Designing a minibinder for a recombinase catalytic domain

This site asks a binder to cover greasy helical surfaces while also accommodating the charged and polar groups along their edges. Burying the first is usually favorable, whereas burying the second costs energy unless they find new partners. The target is a resolvase/invertase-type recombinase catalytic domain-containing protein from Cytophagales. All structures and outcomes here are computed predictions, with no affinity measurements behind them.

Target sequence: MNQTFGYARVSTADQNTDTQLDALGKFGCDRIFQEKISGLSVQRPALDEMLALLRPGDTVVVSRFNRLGRSRDHLIQLIGNFSERGIVFKALDLGIDSATPSGKLVIGIFAALAEYDREMGFF

Starting binder: SMSLEEEIDFYSNSPRGYLAVLSPKTVERARKLFNKIMDSDDDGDDDAEFAAALKEIVAEFYRRRPKVFAKLEKAHQ

Folding the sequences together gives this model.
């Protein structure tokens, strides 16, 4: 059975925890993984636990696109991994859905920008 | 210039192929948009603006290369 996992990342003093969890609850996730860490933290134990449970056909949902990763490069790496594993990705704030043609295109454009900018940064 | 088959192969093997479809002005807009999205906070005030800007970029890609977009849809088959 395919499952839908929600992921939220918030600071320990951040009232926005309720907003992200409320959006994921309204969407209807089977399970929600939550971290209370800074955005720059290297360690993401809840994310790591979720990633270990994912199976092809599962869906990952975030209420905020920028909460999945700590940087453009990290975010693109995670989304690329989902694509390779047959995992659908949805970001509710931007209406991104990797199962749709427009979602695939947006993700592809962002991945290309991250790669291009990394190479241009070495001129 | 590339044939359609060469163009499809290029996009399939290179993320940079997407950028070659868009005008340089649109590429710069997409870059600034990506950075703004990554820097945004949780208040959500800019979400509608971001979503609209994404739709404009996608619409330009559709207009310029509709056949490439159809191929992207089939990449999961």
């Amino acid at each position: 059975m395919n499952q839908t996992f929600g992921y939220a990342r918030v600071s320990t003093a951040d009232q926005n925890t309720d907003t992200q969890l409320d959006a994921l609850g309204k969407f209807g996730c089977d399970r929600i993984f939550q971290e209370k860490i800074s955005g720059l933290s290297v360690q993401r134990p809840a994310l790591d636990e979720m990633l270990a449970l994912l199976r092809p056909g599962d869906t990952v949902v975030v209420s905020r696109f920028n909460r999945l990763g700590r940087s453009r490069d990290h975010l693109i790496q995670l989304i690329g991994n989902f694509s390779e594993r047959g995992i659908v990705f949805k970001a509710l704030d931007l209406g991104i859905d990797s199962a749709t043609p427009s979602g695939k295109l947006v993700i592809g454009i962002f991945a290309a920008l991250a790669e291009y900018d990394r190479e241009m940064g070495f001129f | 210039s590339m044939s359609l088959e060469e163009e499809i192969d290029f996009y399939s093997n290179s993320p940079r192929g997407y950028l070659a479809v868009l005008s340089p002005k649109t590429v710069e807009r997409a870059r600034k948009l990506f950075n703004k999205i990554m820097d945004s906070d949780d208040d959500g005030d800019d979400d509608a603006e971001f979503a609209a800007a994404l739709k404009e970029i996608v619409a330009e890609f559709y207009r310029r290369r509709p056949k490439v977009f159809a191929k992207l849809e089939k990449a999961h088959q």

Each design makes one binder mutation and is compared with the parent sequence, meaning the best so far.

The first mutation is F50Y, in the binder's fourth helix, where Phe50 rests against target Leu94. It is predicted to be harmless but brings no gain, so the parent sequence stays. Tyrosine only grazes Leu94, and its hydroxyl finds no target partner.

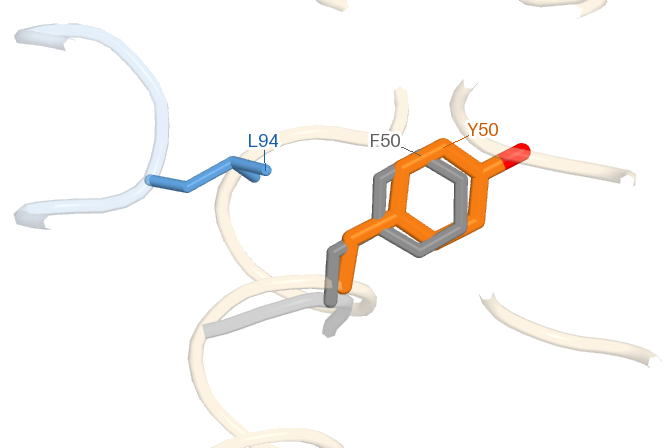
F50Y beside target Leu94, with the old side chain in gray, the new one in orange and the target in blue. Only one of the repeated predictions is pictured each time, with dashes for its possible hydrogen bonds; the text follows the consensus of the predictions, so the two can differ.

L19Y changes a second-helix leucine that sits against target Ala112, Leu113 and Tyr116. This design is inferior by the score. Tyr19 hydrogen-bonds to the Ala112 backbone but gives up Leu113, and binder Arg16 comes off Tyr116. A flat ring probably fits here less well than a branched aliphatic chain.

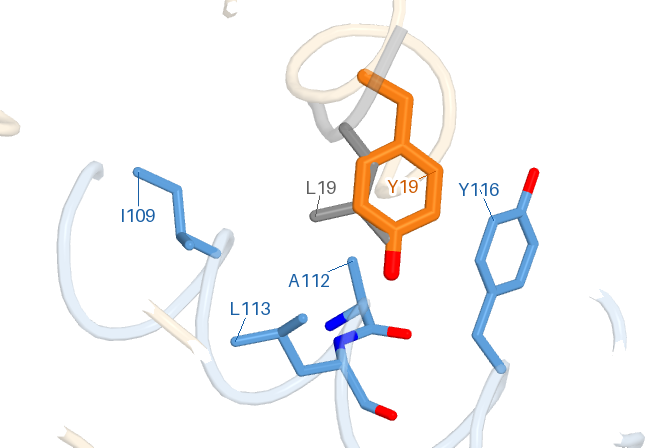
L19Y with target Ile109, Ala112, Leu113 and Tyr116.

F61Y adds a hydroxyl to a fourth-helix ring that leans on target Leu105. The mutation is predicted to be helpful and joins the parent sequence. Tyr61 keeps that contact and binder Tyr62 now shares it, while binder Phe69 and Glu73 leave target Pro101, and Phe69 also leaves Leu105. The benefit may come from this rearranged packing, since the hydroxyl makes no evident bond to the target.

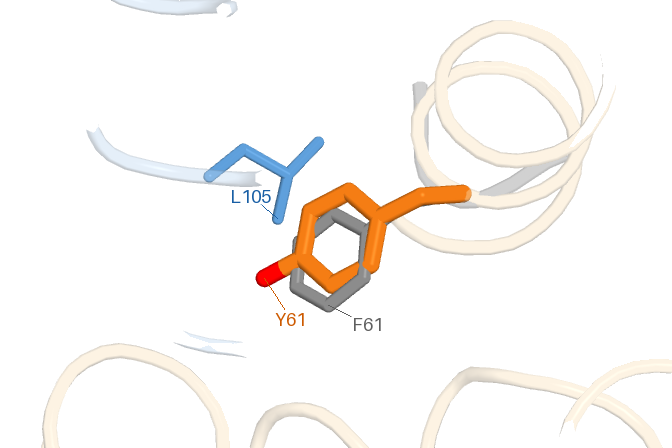
F61Y next to target Leu105.

L19H returns to binder Leu19, which now contacts target Ala112 and Leu113. The result is far inferior by the score. Histidine loses both contacts and merely brushes target Tyr116. Its polar ring seems a poor cover for this nonpolar patch.

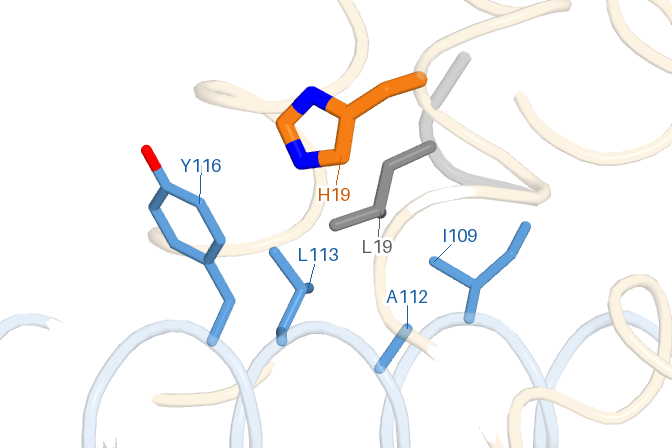
L19H with target Ile109, Ala112, Leu113 and Tyr116.

In the third helix, I37Y replaces an isoleucine that nestles against target Phe65, Leu94 and Phe110 and makes a backbone hydrogen bond to Asn66. It is predicted to be very harmful. Tyr37 adds hydrogen bonds to target Asp93 and the backbone of Phe65 and Asn66, but loses Phe110, and the binder shifts on the target. The ring is probably too long for this hydrophobic cluster, and the extra bonds do not compensate.

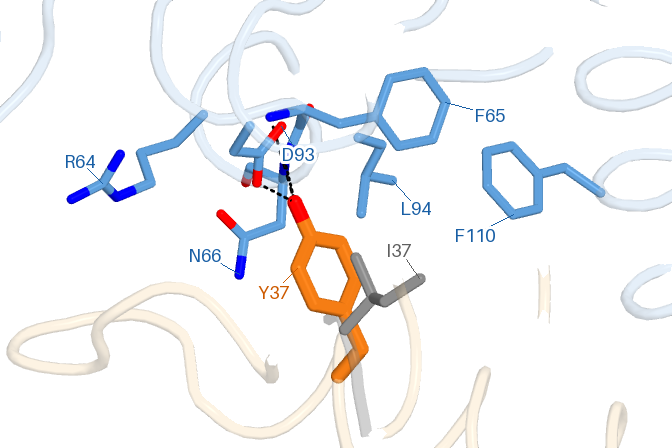
I37Y among target Phe65, Asn66, Asp93, Leu94 and Phe110.

R16M alters a second-helix arginine that forms a salt bridge with target Glu119. The design comes out inferior by the score. Methionine lies against target Tyr116 instead, and binder Tyr62 slips off target Leu105. Nonpolar contact apparently does not replace the charge pair.

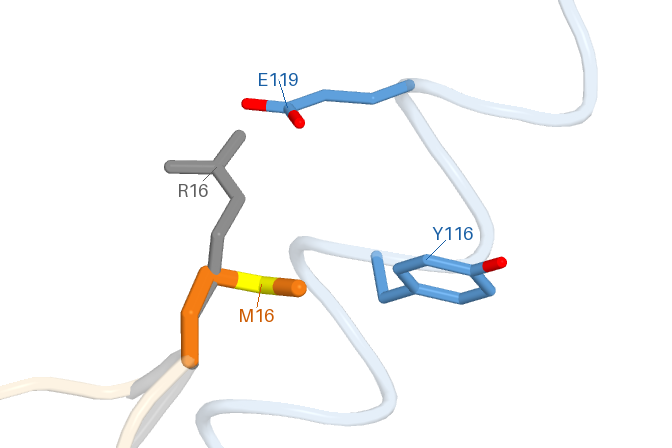
R16M near target Tyr116 and Glu119.

M38G removes a third-helix side chain that reaches target Asn66, Ser71, Arg72 and Leu75. The predicted harm is large. Glycine makes only faint contact with Ser71 and Arg72, and binder Asp41 loses its backbone bond to target Arg64. The change likely leaves a cavity, and glycine may also loosen the helix.

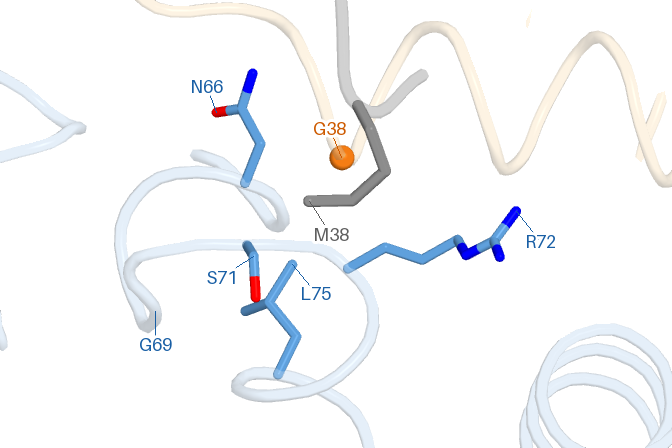
M38G with target Asn66, Ser71, Arg72 and Leu75.

A30Y enlarges a third-helix alanine that lies just within reach of target Ile109, Phe110 and Leu113. By the score, this design is far inferior. Tyrosine hardly meets Leu113, while binder Ile37 loses target Phe65 and Leu94, and binder Leu22 loses Ile109. The ring presumably lacks room and pushes neighboring contacts apart.

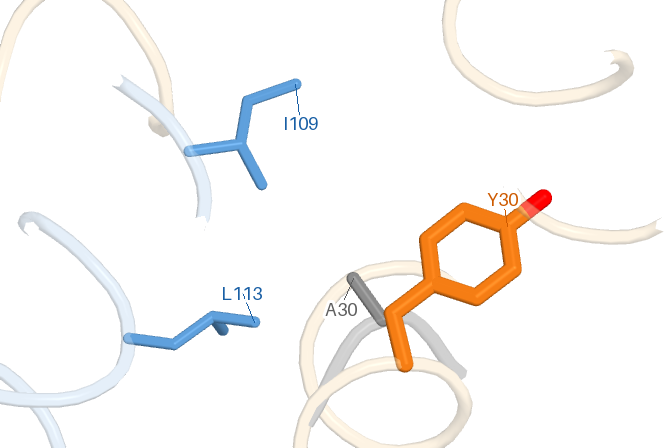
A30Y beside target Ile109 and Leu113.

D47L concerns a fourth-helix aspartate that pairs with target Arg64 but also sits near the like charge of target Asp93. It is predicted to be harmful. Leucine touches both residues without a salt bridge, and binder Tyr62 loses target Leu105. The attraction to Arg64 seems worth more than relief from the repulsion.

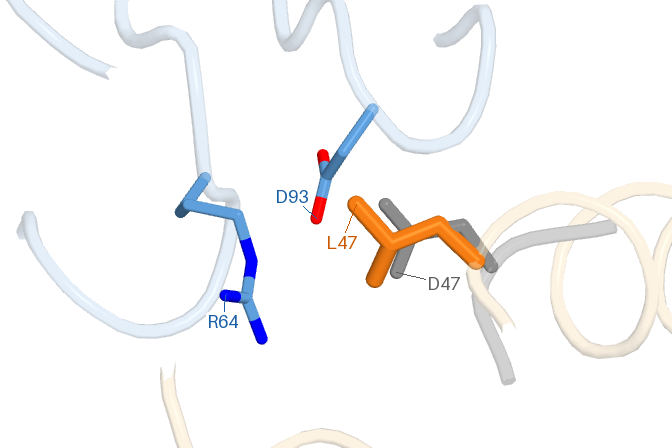
D47L with target Arg64 and Asp93.

D41N neutralizes a binder loop residue whose backbone hydrogen-bonds to target Arg64. This design is inferior by the score. Asparagine keeps the bond, so the direct contacts do not explain the drop. Possibly the negative charge suits the surroundings of target Arg64 and Arg67.

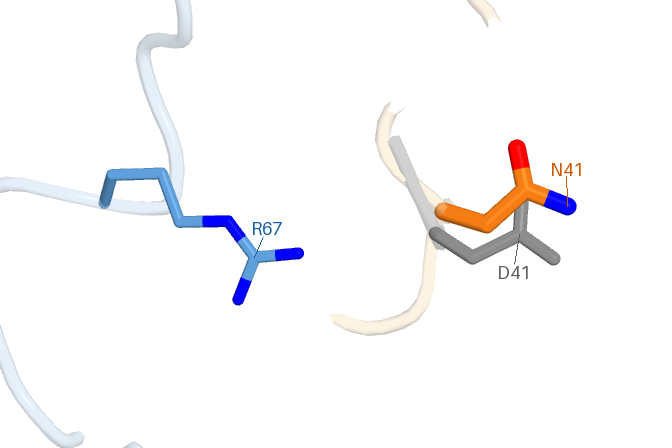
D41N near target Arg67.

L19Y is now tested in the parent sequence carrying F61Y, with binder Leu19 against target Ala112 and Leu113. Here it is predicted to be very harmful. Tyrosine again bonds to the Ala112 backbone and touches Leu113 and Tyr116, but no longer packs against Ala112. Both tyrosine designs and the histidine design suggest that rings cannot reproduce leucine's fit.

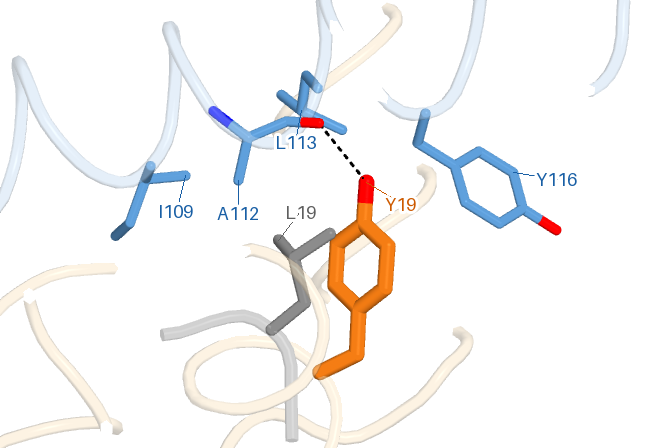
L19Y in the F61Y background, with target Ala112, Leu113 and Tyr116.

M38R puts a charge where binder Met38 contacts target Asn66, Ser71, Arg72 and Leu75. The design is far inferior by the score. Arg38 makes only a backbone bond to Asn66, and binder Ile37 loses target Phe110. As with glycine, methionine's packing is gone, and a positive charge near Arg72 may add a further cost.

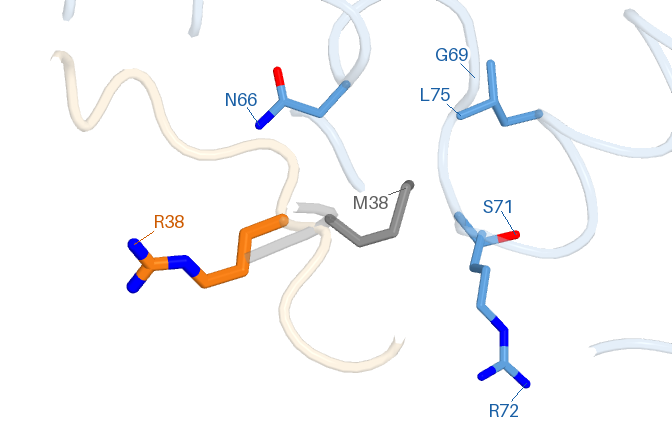
M38R with target Asn66, Ser71, Arg72 and Leu75.

Y18W swaps a second-helix tyrosine lying across target Leu105, Gly108 and Ile109. The prediction is that it is harmful. Tryptophan retains the first two contacts but misses Ile109. The broader ring may sit less snugly on this stretch of helix.

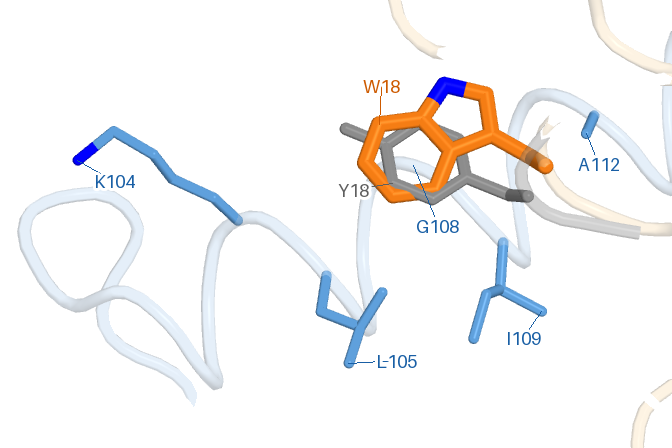
Y18W over target Leu105, Gly108 and Ile109.

R16N gives another substitute for binder Arg16, the partner of target Glu119. It proves inferior by the score. The short, neutral asparagine scarcely reaches target Ala112, Tyr116 or Glu119. Since methionine also does worse, the lost salt bridge is the likely common cause.

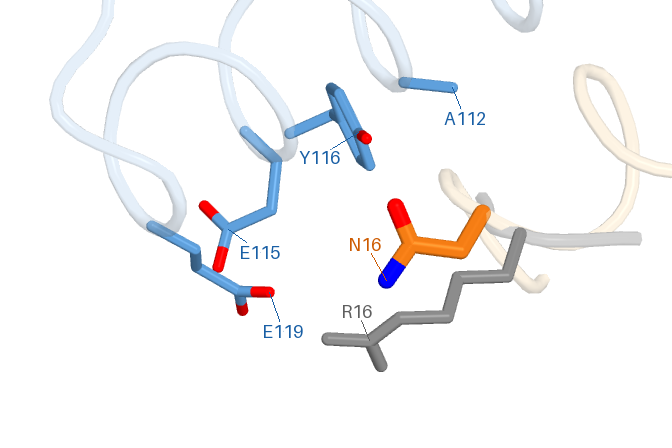
R16N near target Ala112, Tyr116 and Glu119.

I8K changes a first-helix isoleucine that has no lasting contact with the target. The design is superior by the score and becomes the parent sequence. Lysine also stays clear of the target, although binder Pro15 gains a contact with target Gly108. The contacts explain little here, but lysine might favor the binder's fold through nearby acidic residues.

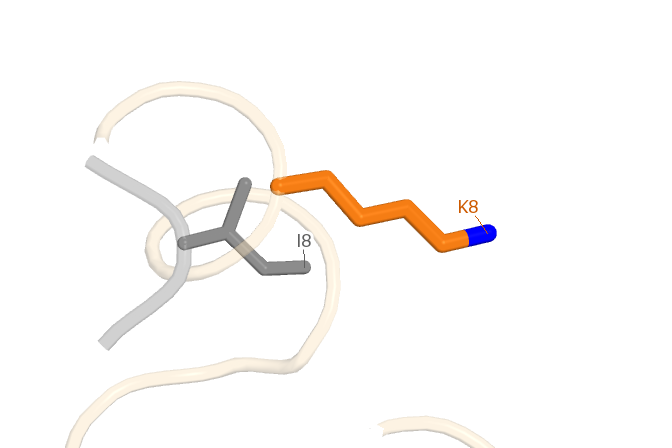
I8K, with no target residue close enough to draw.

M38R is then made in the parent sequence carrying I8K, where binder Met38 still touches target Asn66, Ser71, Arg72 and Leu75. It is predicted to be very harmful. Arginine retains only Arg72, and binder Phe34 loses target Ile76. Again the site appears to need a neutral side chain that fills it.

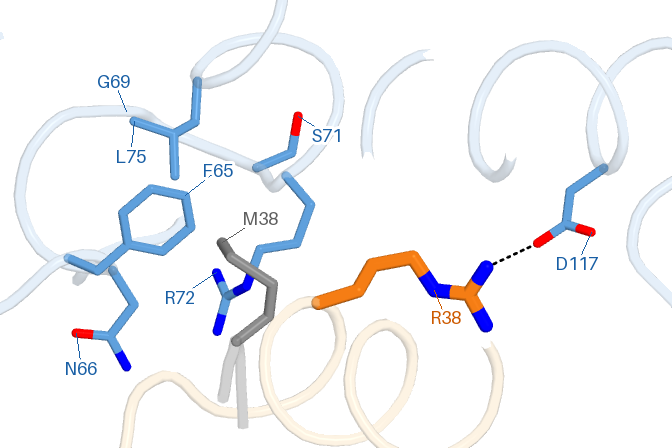
M38R in the I8K background, with target Asn66, Ser71, Arg72 and Leu75.

The best design overall carries I8K/F61Y. It is far superior to the starting binder by the score, and its interface is predicted with confidence.

Final binder: SMSLEEEKDFYSNSPRGYLAVLSPKTVERARKLFNKIMDSDDDGDDDAEFAAALKEIVAEYYRRRPKVFAKLEKAHQ

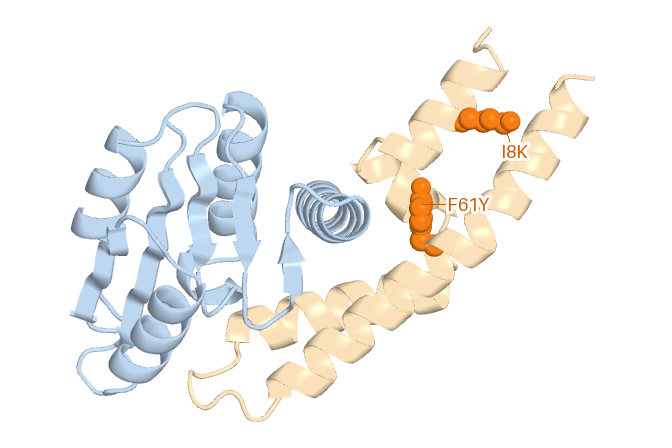
The final complex, with the target in pale blue, the binder in pale orange and the I8K/F61Y side chains as orange spheres.

For this target, the predictions favor closely fitted nonpolar side chains at the center: binder Leu19 on target Ala112 and Leu113, Ile37 on target Phe65, Leu94 and Phe110, and Met38 between target Asn66 and Leu75. Binder Phe34, Leu54 and Val58 extend this surface in the model, though they are untested. Tyrosine is preferred at binder positions 18 and 61, both on target Leu105, while position 50 accepts phenylalanine or tyrosine and position 30 seems best kept small.

Around the edge, the predictions favor binder Arg16 near target Glu119, although that bridge is absent from the final model, and acidic binder Asp41 and Asp47 near target Arg64. Away from the interface, they favor lysine at binder position 8. They disfavor neutralizing those edge charges, emptying or charging position 38, and placing rings at positions 19, 30 or 37, even when a ring brings new hydrogen bonds.